# Single swaps in a nanobody designed against a PadR family regulator

The starting design was a 112-residue nanobody (VHH) modelled against a PadR family transcriptional regulator from Actinomycetes.

Target sequence: MDFKLTPAVVRILQAFLTAPQTPRYGMQLMEAAKVSSGSLYPALTRLERAGWIVGADEDIDPRTEGRPARRYYTMTGEGARTARLELAELSEQMRPPAPTPDWAAGTNPQGA

Starting nanobody: EVQLVESGGGLVQAGGSLRLSCVASGITVSTSTLAWYRQPPGNERDWVATISPDIKLRADSVKGRFTVSRDNAKNTLYLQMNSLEPEDTATYYCWDQANDIWGQGTLVTVSS

Here is the predicted structure of the unmutated complex.
């Protein structure tokens, strides 16, 4: 894996994994992942180079639609599988250790 | 049973045009997300274009030359290929995203 799972990348992957087959464009991803454009587009470049997502321009006539074509991104099948595995591994690494007895006040038996 | 049957491939000179068809059964094209992929000889399958109820997308390599469309009455997906180049030589497949079903493919050969 040629890139790091930074907090921004993690949030972007989670947004994709909500519906991996659904194409998303930049503003949708920024809103869903709560990231800025400055964080989003470098991450998209890395994910695309790694083959986890594919980017494509919308095929529209801008005059008919009243806007420019958007660039959409979709997870590849391999990207979705790999992302789930990597995020699951990260989630386990992030699990806090069990609390130590007495320090966490874990035994306060008020009726039990 | 979901089936996709491609047709319309053949031999064409560079600069020429072809229209590929993908007749679907077991799904409704108007509500499906469908895609065209191509496999050049000796290479992996590459994504070409996607159509869904709300979105048309195409790969950067075919932008301005290929157009995806559908005929809902005939339950058929099309790929209009213009300004063909030798690099477009490949077997072209249609793909149903929801069921992960492929057609048998249709060969396009572009001679220089």

Residues are numbered sequentially along each chain, not by an antibody scheme. All structures were predicted, and every effect on binding was computed from them rather than measured.

The nanobody met the target mainly through CDR2 and the adjoining framework. In CDR2, L57 lay against target P23 and Y72, and I55 also touched that tyrosine. K56 made a main-chain hydrogen bond with target D59, while R58 rested against the same aspartate and formed a salt bridge with it. In the framework, W47 covered target V54 and A56, and D60 paired with target R71 despite lying near the like charge of target D57. CDR3 reached target Q21 through Q97.

Each mutant carried one swap in the nanobody and was compared with the parent, meaning the best design up to that point.

## 1. L57→A

The CDR2 swap L57→A was predicted to be deleterious. Leucine had spanned target P23, in a loop, and target Y72, on a strand, whereas the alanine mutant could not be placed reliably. A lone methyl group was probably too short to reach both rings. The starting design remained the parent.

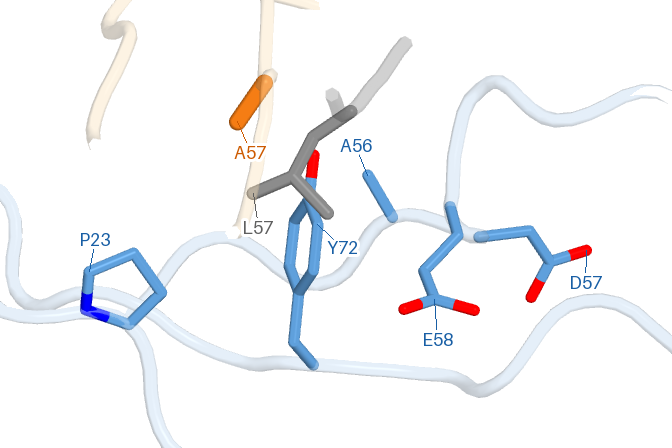
L57→A near target P23, A56, D57, E58 and Y72, with the old side chain in gray, the new one in orange and target residues in blue. Each close-up shows one of several predicted models, with close polar atoms joined by dashes; the text follows the consensus of the predictions, so the two can differ.

## 2. Q97→D

In CDR3, Q97→D was also predicted to be deleterious and was discarded. The glutamine had leaned against target Q21, but with aspartate no dependable binding mode emerged. A shorter, negatively charged side chain may have suited this loop poorly, although there were no new contacts from which to judge.

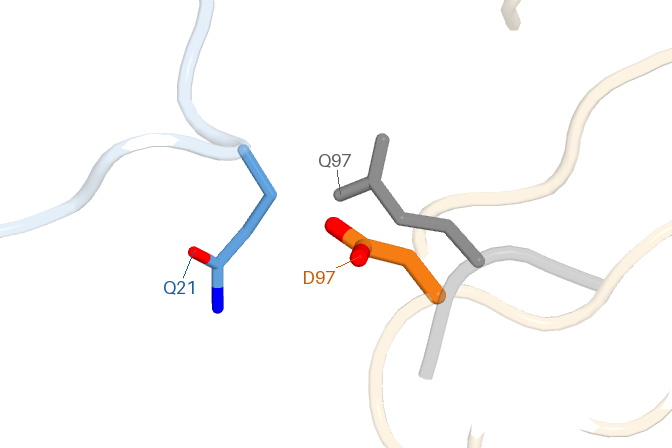
Q97→D beside target Q21.

## 3. Q97→K

At the same position, Q97→K was predicted to be beneficial. Lysine only grazed target Q21, and the gains lay elsewhere: nanobody K56 and T67 came to rest against target D59, and the backbone of nanobody V68 formed a hydrogen bond to it. The long, positively charged side chain may therefore have helped indirectly, by changing how the nanobody settled. This mutant became the parent.

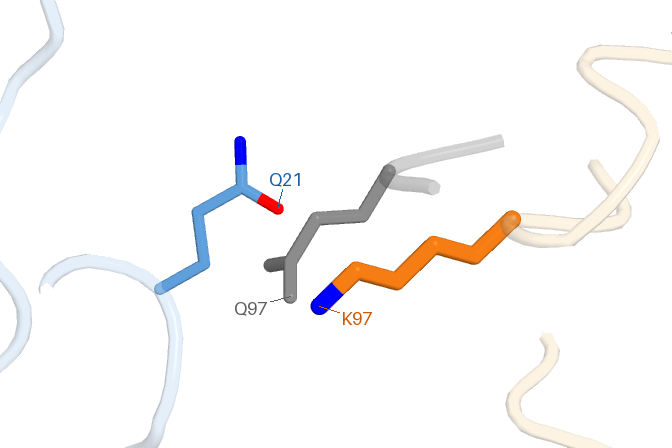
Q97→K beside target Q21.

## 4. A59→V

A beneficial effect was predicted for A59→V in CDR2. Alanine had made no consistent contact, whereas valine reached target V54 on a strand, and the nanobody shifted on the target. Framework W47 gained target P23, and framework E44 met target G77 while approaching the like charge of target E78. In exchange, nanobody K56 and R58 lost their packing against target D59, and R58 lost a main-chain hydrogen bond with target D57.

The added nonpolar contact plausibly outweighed these losses. V59 was carried forward together with K97.

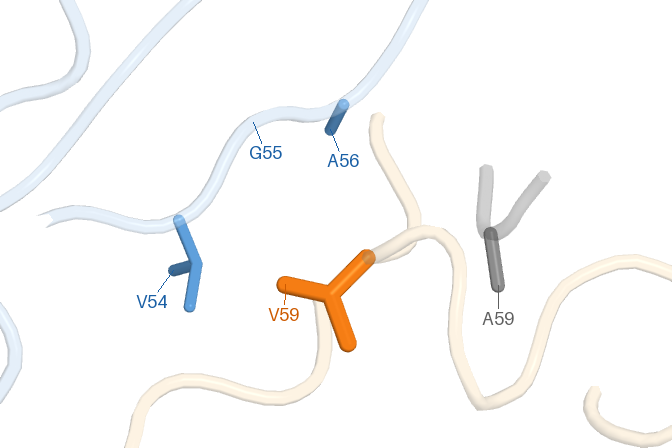
A59→V alongside target V54, G55 and A56.

## 5. T50→F

The prediction for T50→F, in CDR2, was deleterious. Threonine had only skimmed target P23, and phenylalanine made fuller contact with it. Aromatic rings often pair well with proline, so the contacts did not explain the result; the ring may have been too bulky for its surroundings. The parent kept threonine.

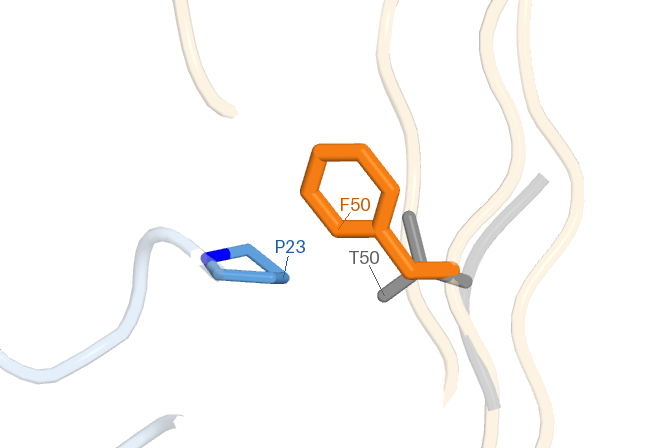
T50→F next to target P23.

## 6. L57→M

L57→M was predicted to be deleterious and was not retained. In this parent, leucine touched target P23, E58 and Y72, and methionine kept the two rings but lost the glutamate. Nanobody W47 also parted from target V54, and nanobody K97 from target T22. Although similarly hydrophobic, the flexible, unbranched methionine may have seated CDR2 less precisely.

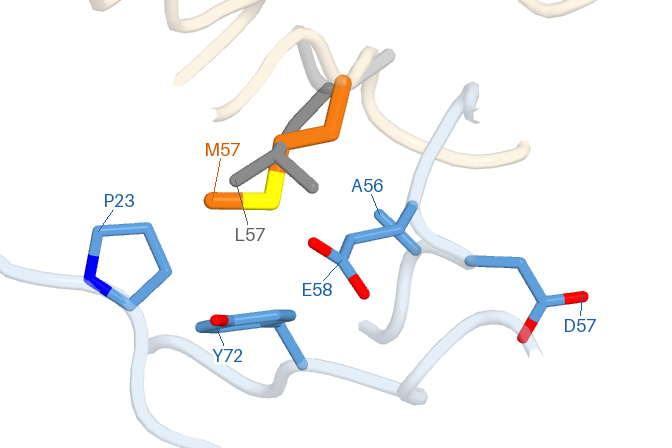
L57→M among target P23, A56, D57, E58 and Y72.

## 7. L57→I

The isomeric swap L57→I was predicted to be strongly deleterious. Isoleucine retained target P23 and Y72 and traded target E58 for target A56, while nanobody T50 closed against target P23. These modest changes did not account for so large a penalty. One possibility is that branching next to the backbone fitted the site poorly, even at unchanged volume. Leucine stayed.

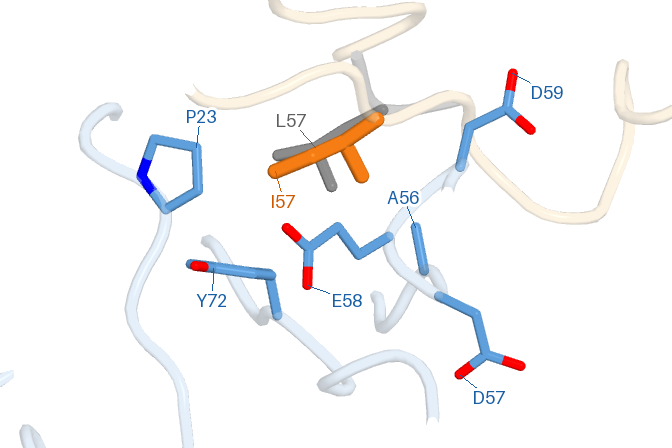
L57→I among target P23, A56, D57, E58, D59 and Y72.

## 8. R58→Q

Removing a CDR2 charge through R58→Q was predicted to be beneficial. Arginine had formed a salt bridge with target D59, whereas glutamine merely brushed target A56 and D59. The neighbouring nanobody residue K56 now lay against that aspartate and took over the salt bridge, and nanobody T50 gained contact with target P23.

The aspartate seemed better served by K56, which could hold it through both backbone and side chain. The mutant, carrying Q97→K + A59→V + R58→Q, became the parent.

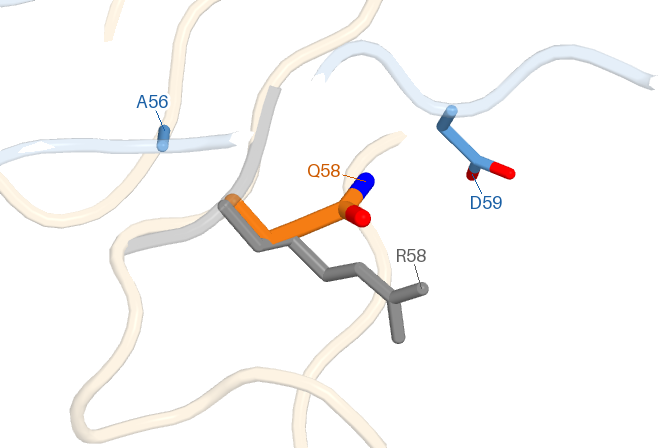
R58→Q near target A56 and D59.

## 9. T50→F

On the new parent, T50→F was again predicted to be deleterious and was set aside. Both threonine and phenylalanine rested against target P23. The mutant added hydrogen bonds from nanobody Y37 and D46 to the backbone of target Q21 and G77, respectively. These gains left the outcome unexplained, though a second penalty was consistent with limited room at this position.

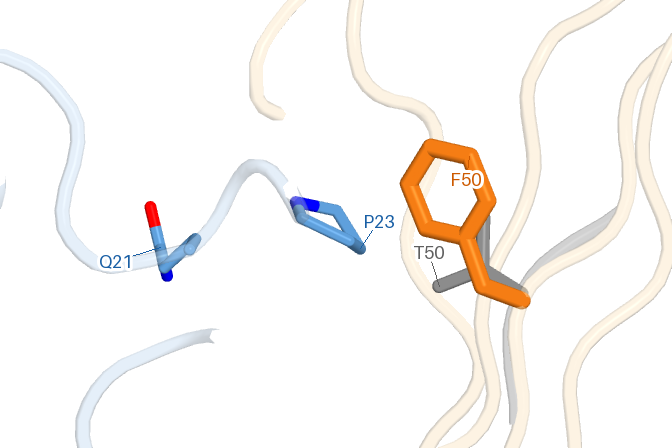
T50→F with target Q21 and P23.

## 10. K56→Y

A strongly deleterious effect was predicted for K56→Y in CDR2. Lysine had engaged target D59 through a main-chain hydrogen bond, close packing and a salt bridge, and the tyrosine mutant had no well-defined position on the target. Tyrosine could in principle preserve the backbone bond, so the loss of a flexible, positive side chain was the likelier cause. The parent was unchanged.

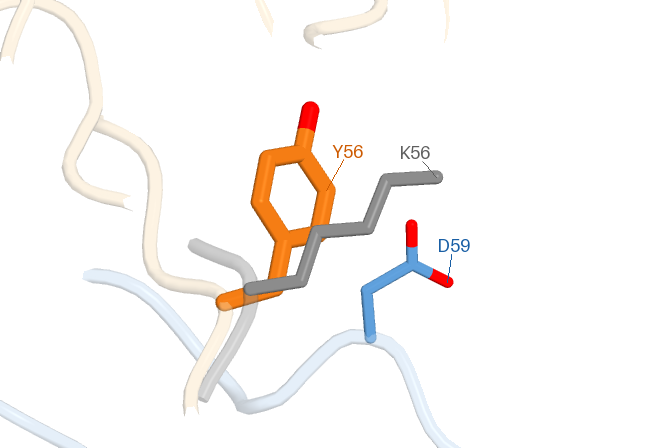
K56→Y near target D59, with the mutant superimposed on the parent's pose.

## 11. D100→N

The CDR3 swap D100→N was predicted to be neutral. Neither aspartate nor its uncharged amide counterpart made lasting contact with the target, which suggested that this charge mattered little to the interface. The swap was not carried forward.

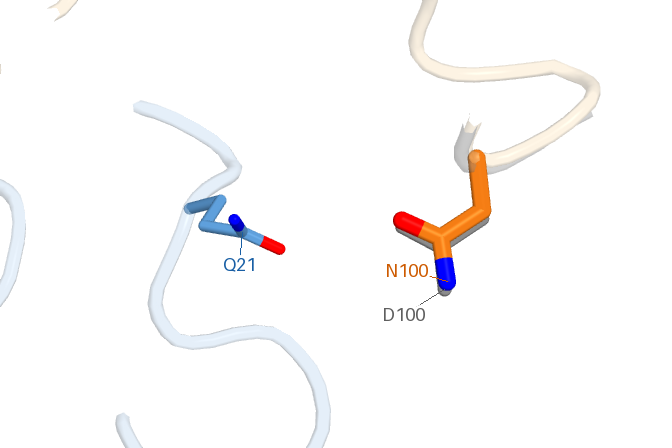
D100→N shown with target Q21.

## 12. L57→S

For L57→S, the prediction was strongly deleterious. By this stage leucine was nestled among target P23, A56, E58 and Y72, and with serine the complex could not be modelled with confidence. A small polar group presumably left this largely nonpolar patch uncovered, in keeping with the alanine result. Leucine was retained.

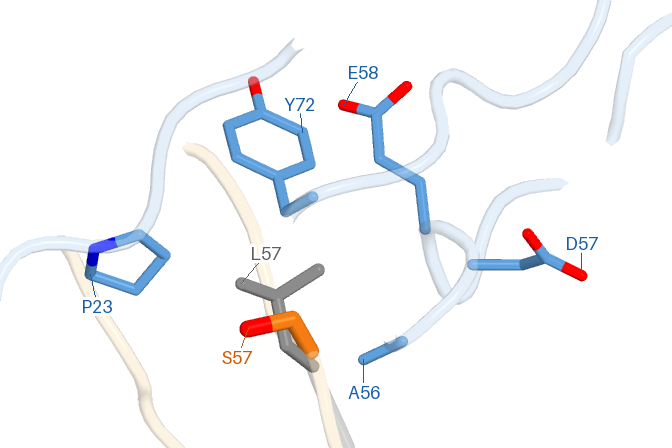
L57→S overlaid on the parent's pose, with target P23, A56, D57, E58 and Y72.

## 13. Q58→K

Restoring a positive charge with Q58→K was predicted to be strongly deleterious. Where glutamine had lightly touched target A56 and D59, lysine formed a salt bridge with the aspartate, and nanobody K56 lost its own. Nanobody V59 gained contact with target V54, but L57 lost target A56, and framework D60 lost a main-chain hydrogen bond with target G55.

Together with the arginine result, this suggested that a cation here competed with nanobody K56 and drew the surrounding segment into a poorer fit. The parent kept glutamine.

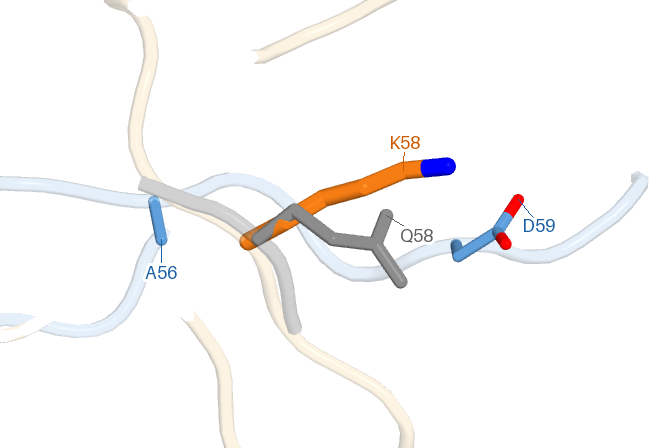
Q58→K near target A56 and D59.

## 14. L57→I

Repeated in the parent containing Q58, L57→I was once more predicted to be strongly deleterious and was dropped. Leucine had contacted target P23, A56, E58 and Y72, and this time isoleucine gave no trustworthy arrangement. The same outcome in two backgrounds supported the inference that shape mattered here as well as hydrophobicity.

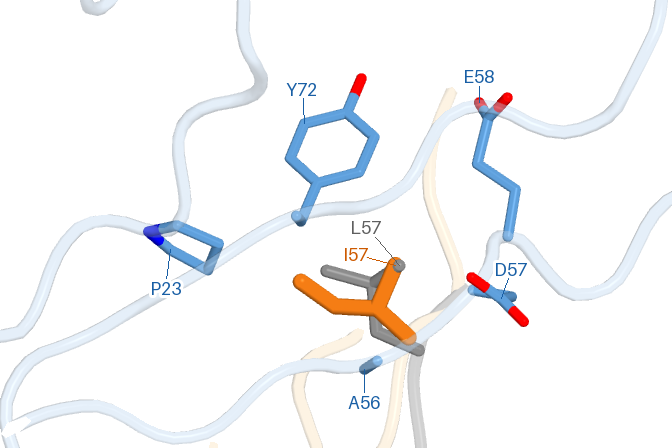
L57→I superimposed on the parent's pose, with target P23, A56, D57, E58 and Y72.

## 15. V59→A

The reversion V59→A was predicted to be strongly deleterious. Valine made only glancing contact with target V54, G55 and A56 in this parent, yet with alanine the placement of the nanobody became uncertain. Such light contacts hardly explained the size of the effect, but valine may have filled space along the target strand or steadied its own neighbours. It was kept.

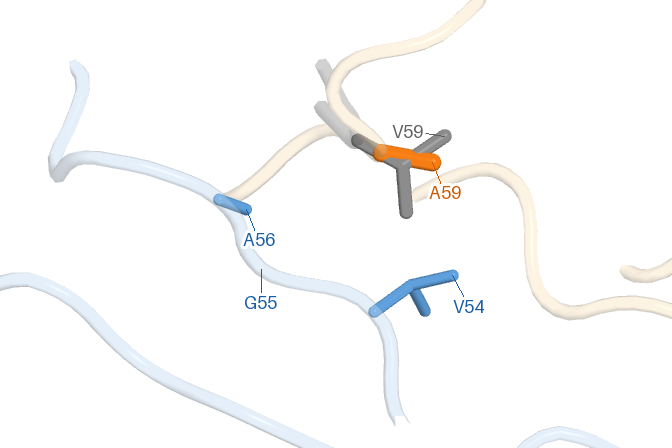
V59→A overlaid on the parent's pose, beside target V54, G55 and A56.

## 16. T50→S

T50→S, which removed a single methyl group, was predicted to be strongly deleterious. Threonine had sat against target P23, and the serine mutant found no reliable orientation. The methyl may have supplied nonpolar contact or supported the local shape of CDR2. With phenylalanine also disfavoured, the position appeared sensitive to size in both directions, and threonine remained.

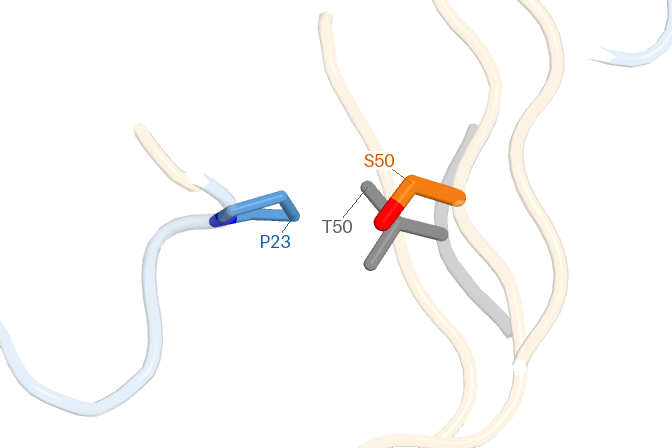
T50→S next to target P23.

## 17. L57→M

A deleterious effect was again predicted for L57→M, now in the parent containing Q58. Methionine held target P23, A56 and Y72 but, as before, lost target E58. Nanobody Y37 and D46 gained hydrogen bonds to the backbone of target Q21 and G77, while nanobody W47, T50 and K56 lost their packing against target V54, P23 and D59, respectively. The new bonds apparently did not compensate for a looser centre, and the parent stood.

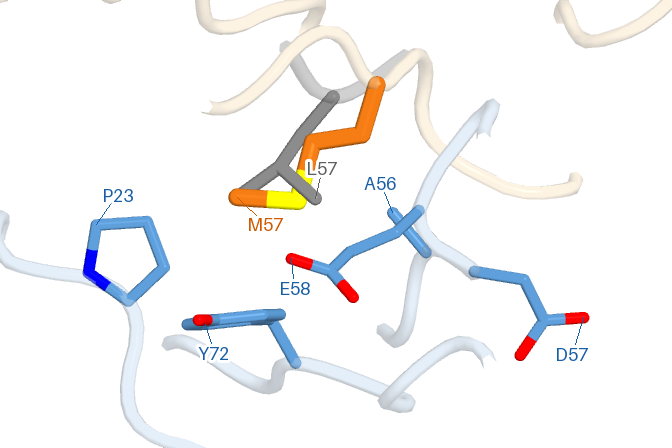
L57→M with target P23, A56, D57, E58 and Y72.

## The resulting design

The best design carried R58→Q + A59→V + Q97→K. It was predicted to be a large improvement on the starting nanobody, and its interface was modelled with moderate confidence.

Final nanobody: EVQLVESGGGLVQAGGSLRLSCVASGITVSTSTLAWYRQPPGNERDWVATISPDIKLQVDSVKGRFTVSRDNAKNTLYLQMNSLEPEDTATYYCWDKANDIWGQGTLVTVSS

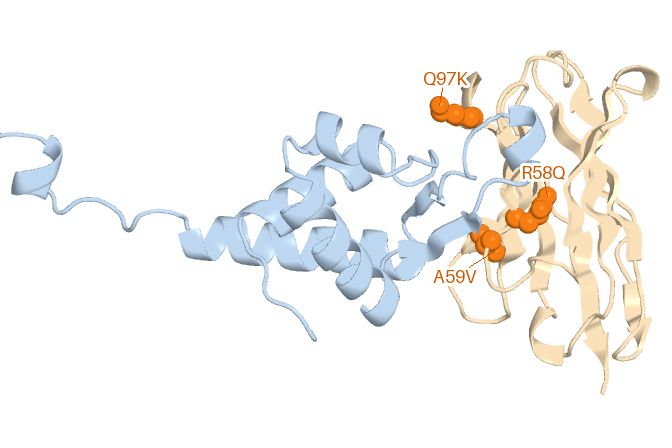
The whole final complex, with the target in pale blue, the nanobody in pale orange and the side chains of R58→Q + A59→V + Q97→K as orange spheres.

## What the predictions favoured

The predictions favoured a closely fitted nonpolar centre built from CDR2 and the nearby framework. At nanobody position 57, leucine lay against target P23, A56, E58 and Y72 and was preferred to alanine, serine, methionine and isoleucine. Threonine at nanobody position 50 suited target P23 better than serine or phenylalanine did, and valine at position 59 outperformed alanine in both comparisons. Nanobody W47 covered target P23, V54, A56 and T74, and I55 met target Y72, though neither was varied.

Around this centre, nanobody E44, D60 and K63 formed modelled salt bridges with target R81, R71 and D57, respectively, and nanobody W95 touched target Q21; these too were untested. At nanobody position 97, lysine, which ended up against target T22, was preferred to glutamine, and aspartate was disfavoured. Removing the charge at position 100 made no clear difference.

Target D59 appeared best matched by one positive partner, lysine at nanobody position 56, with an uncharged glutamine at position 58. The predictions thus argued against placing a competing cation at 58, exchanging the lysine at 56 for tyrosine, or altering the size or branching of the fitted side chains at 50, 57 and 59, even where a swap added contacts elsewhere.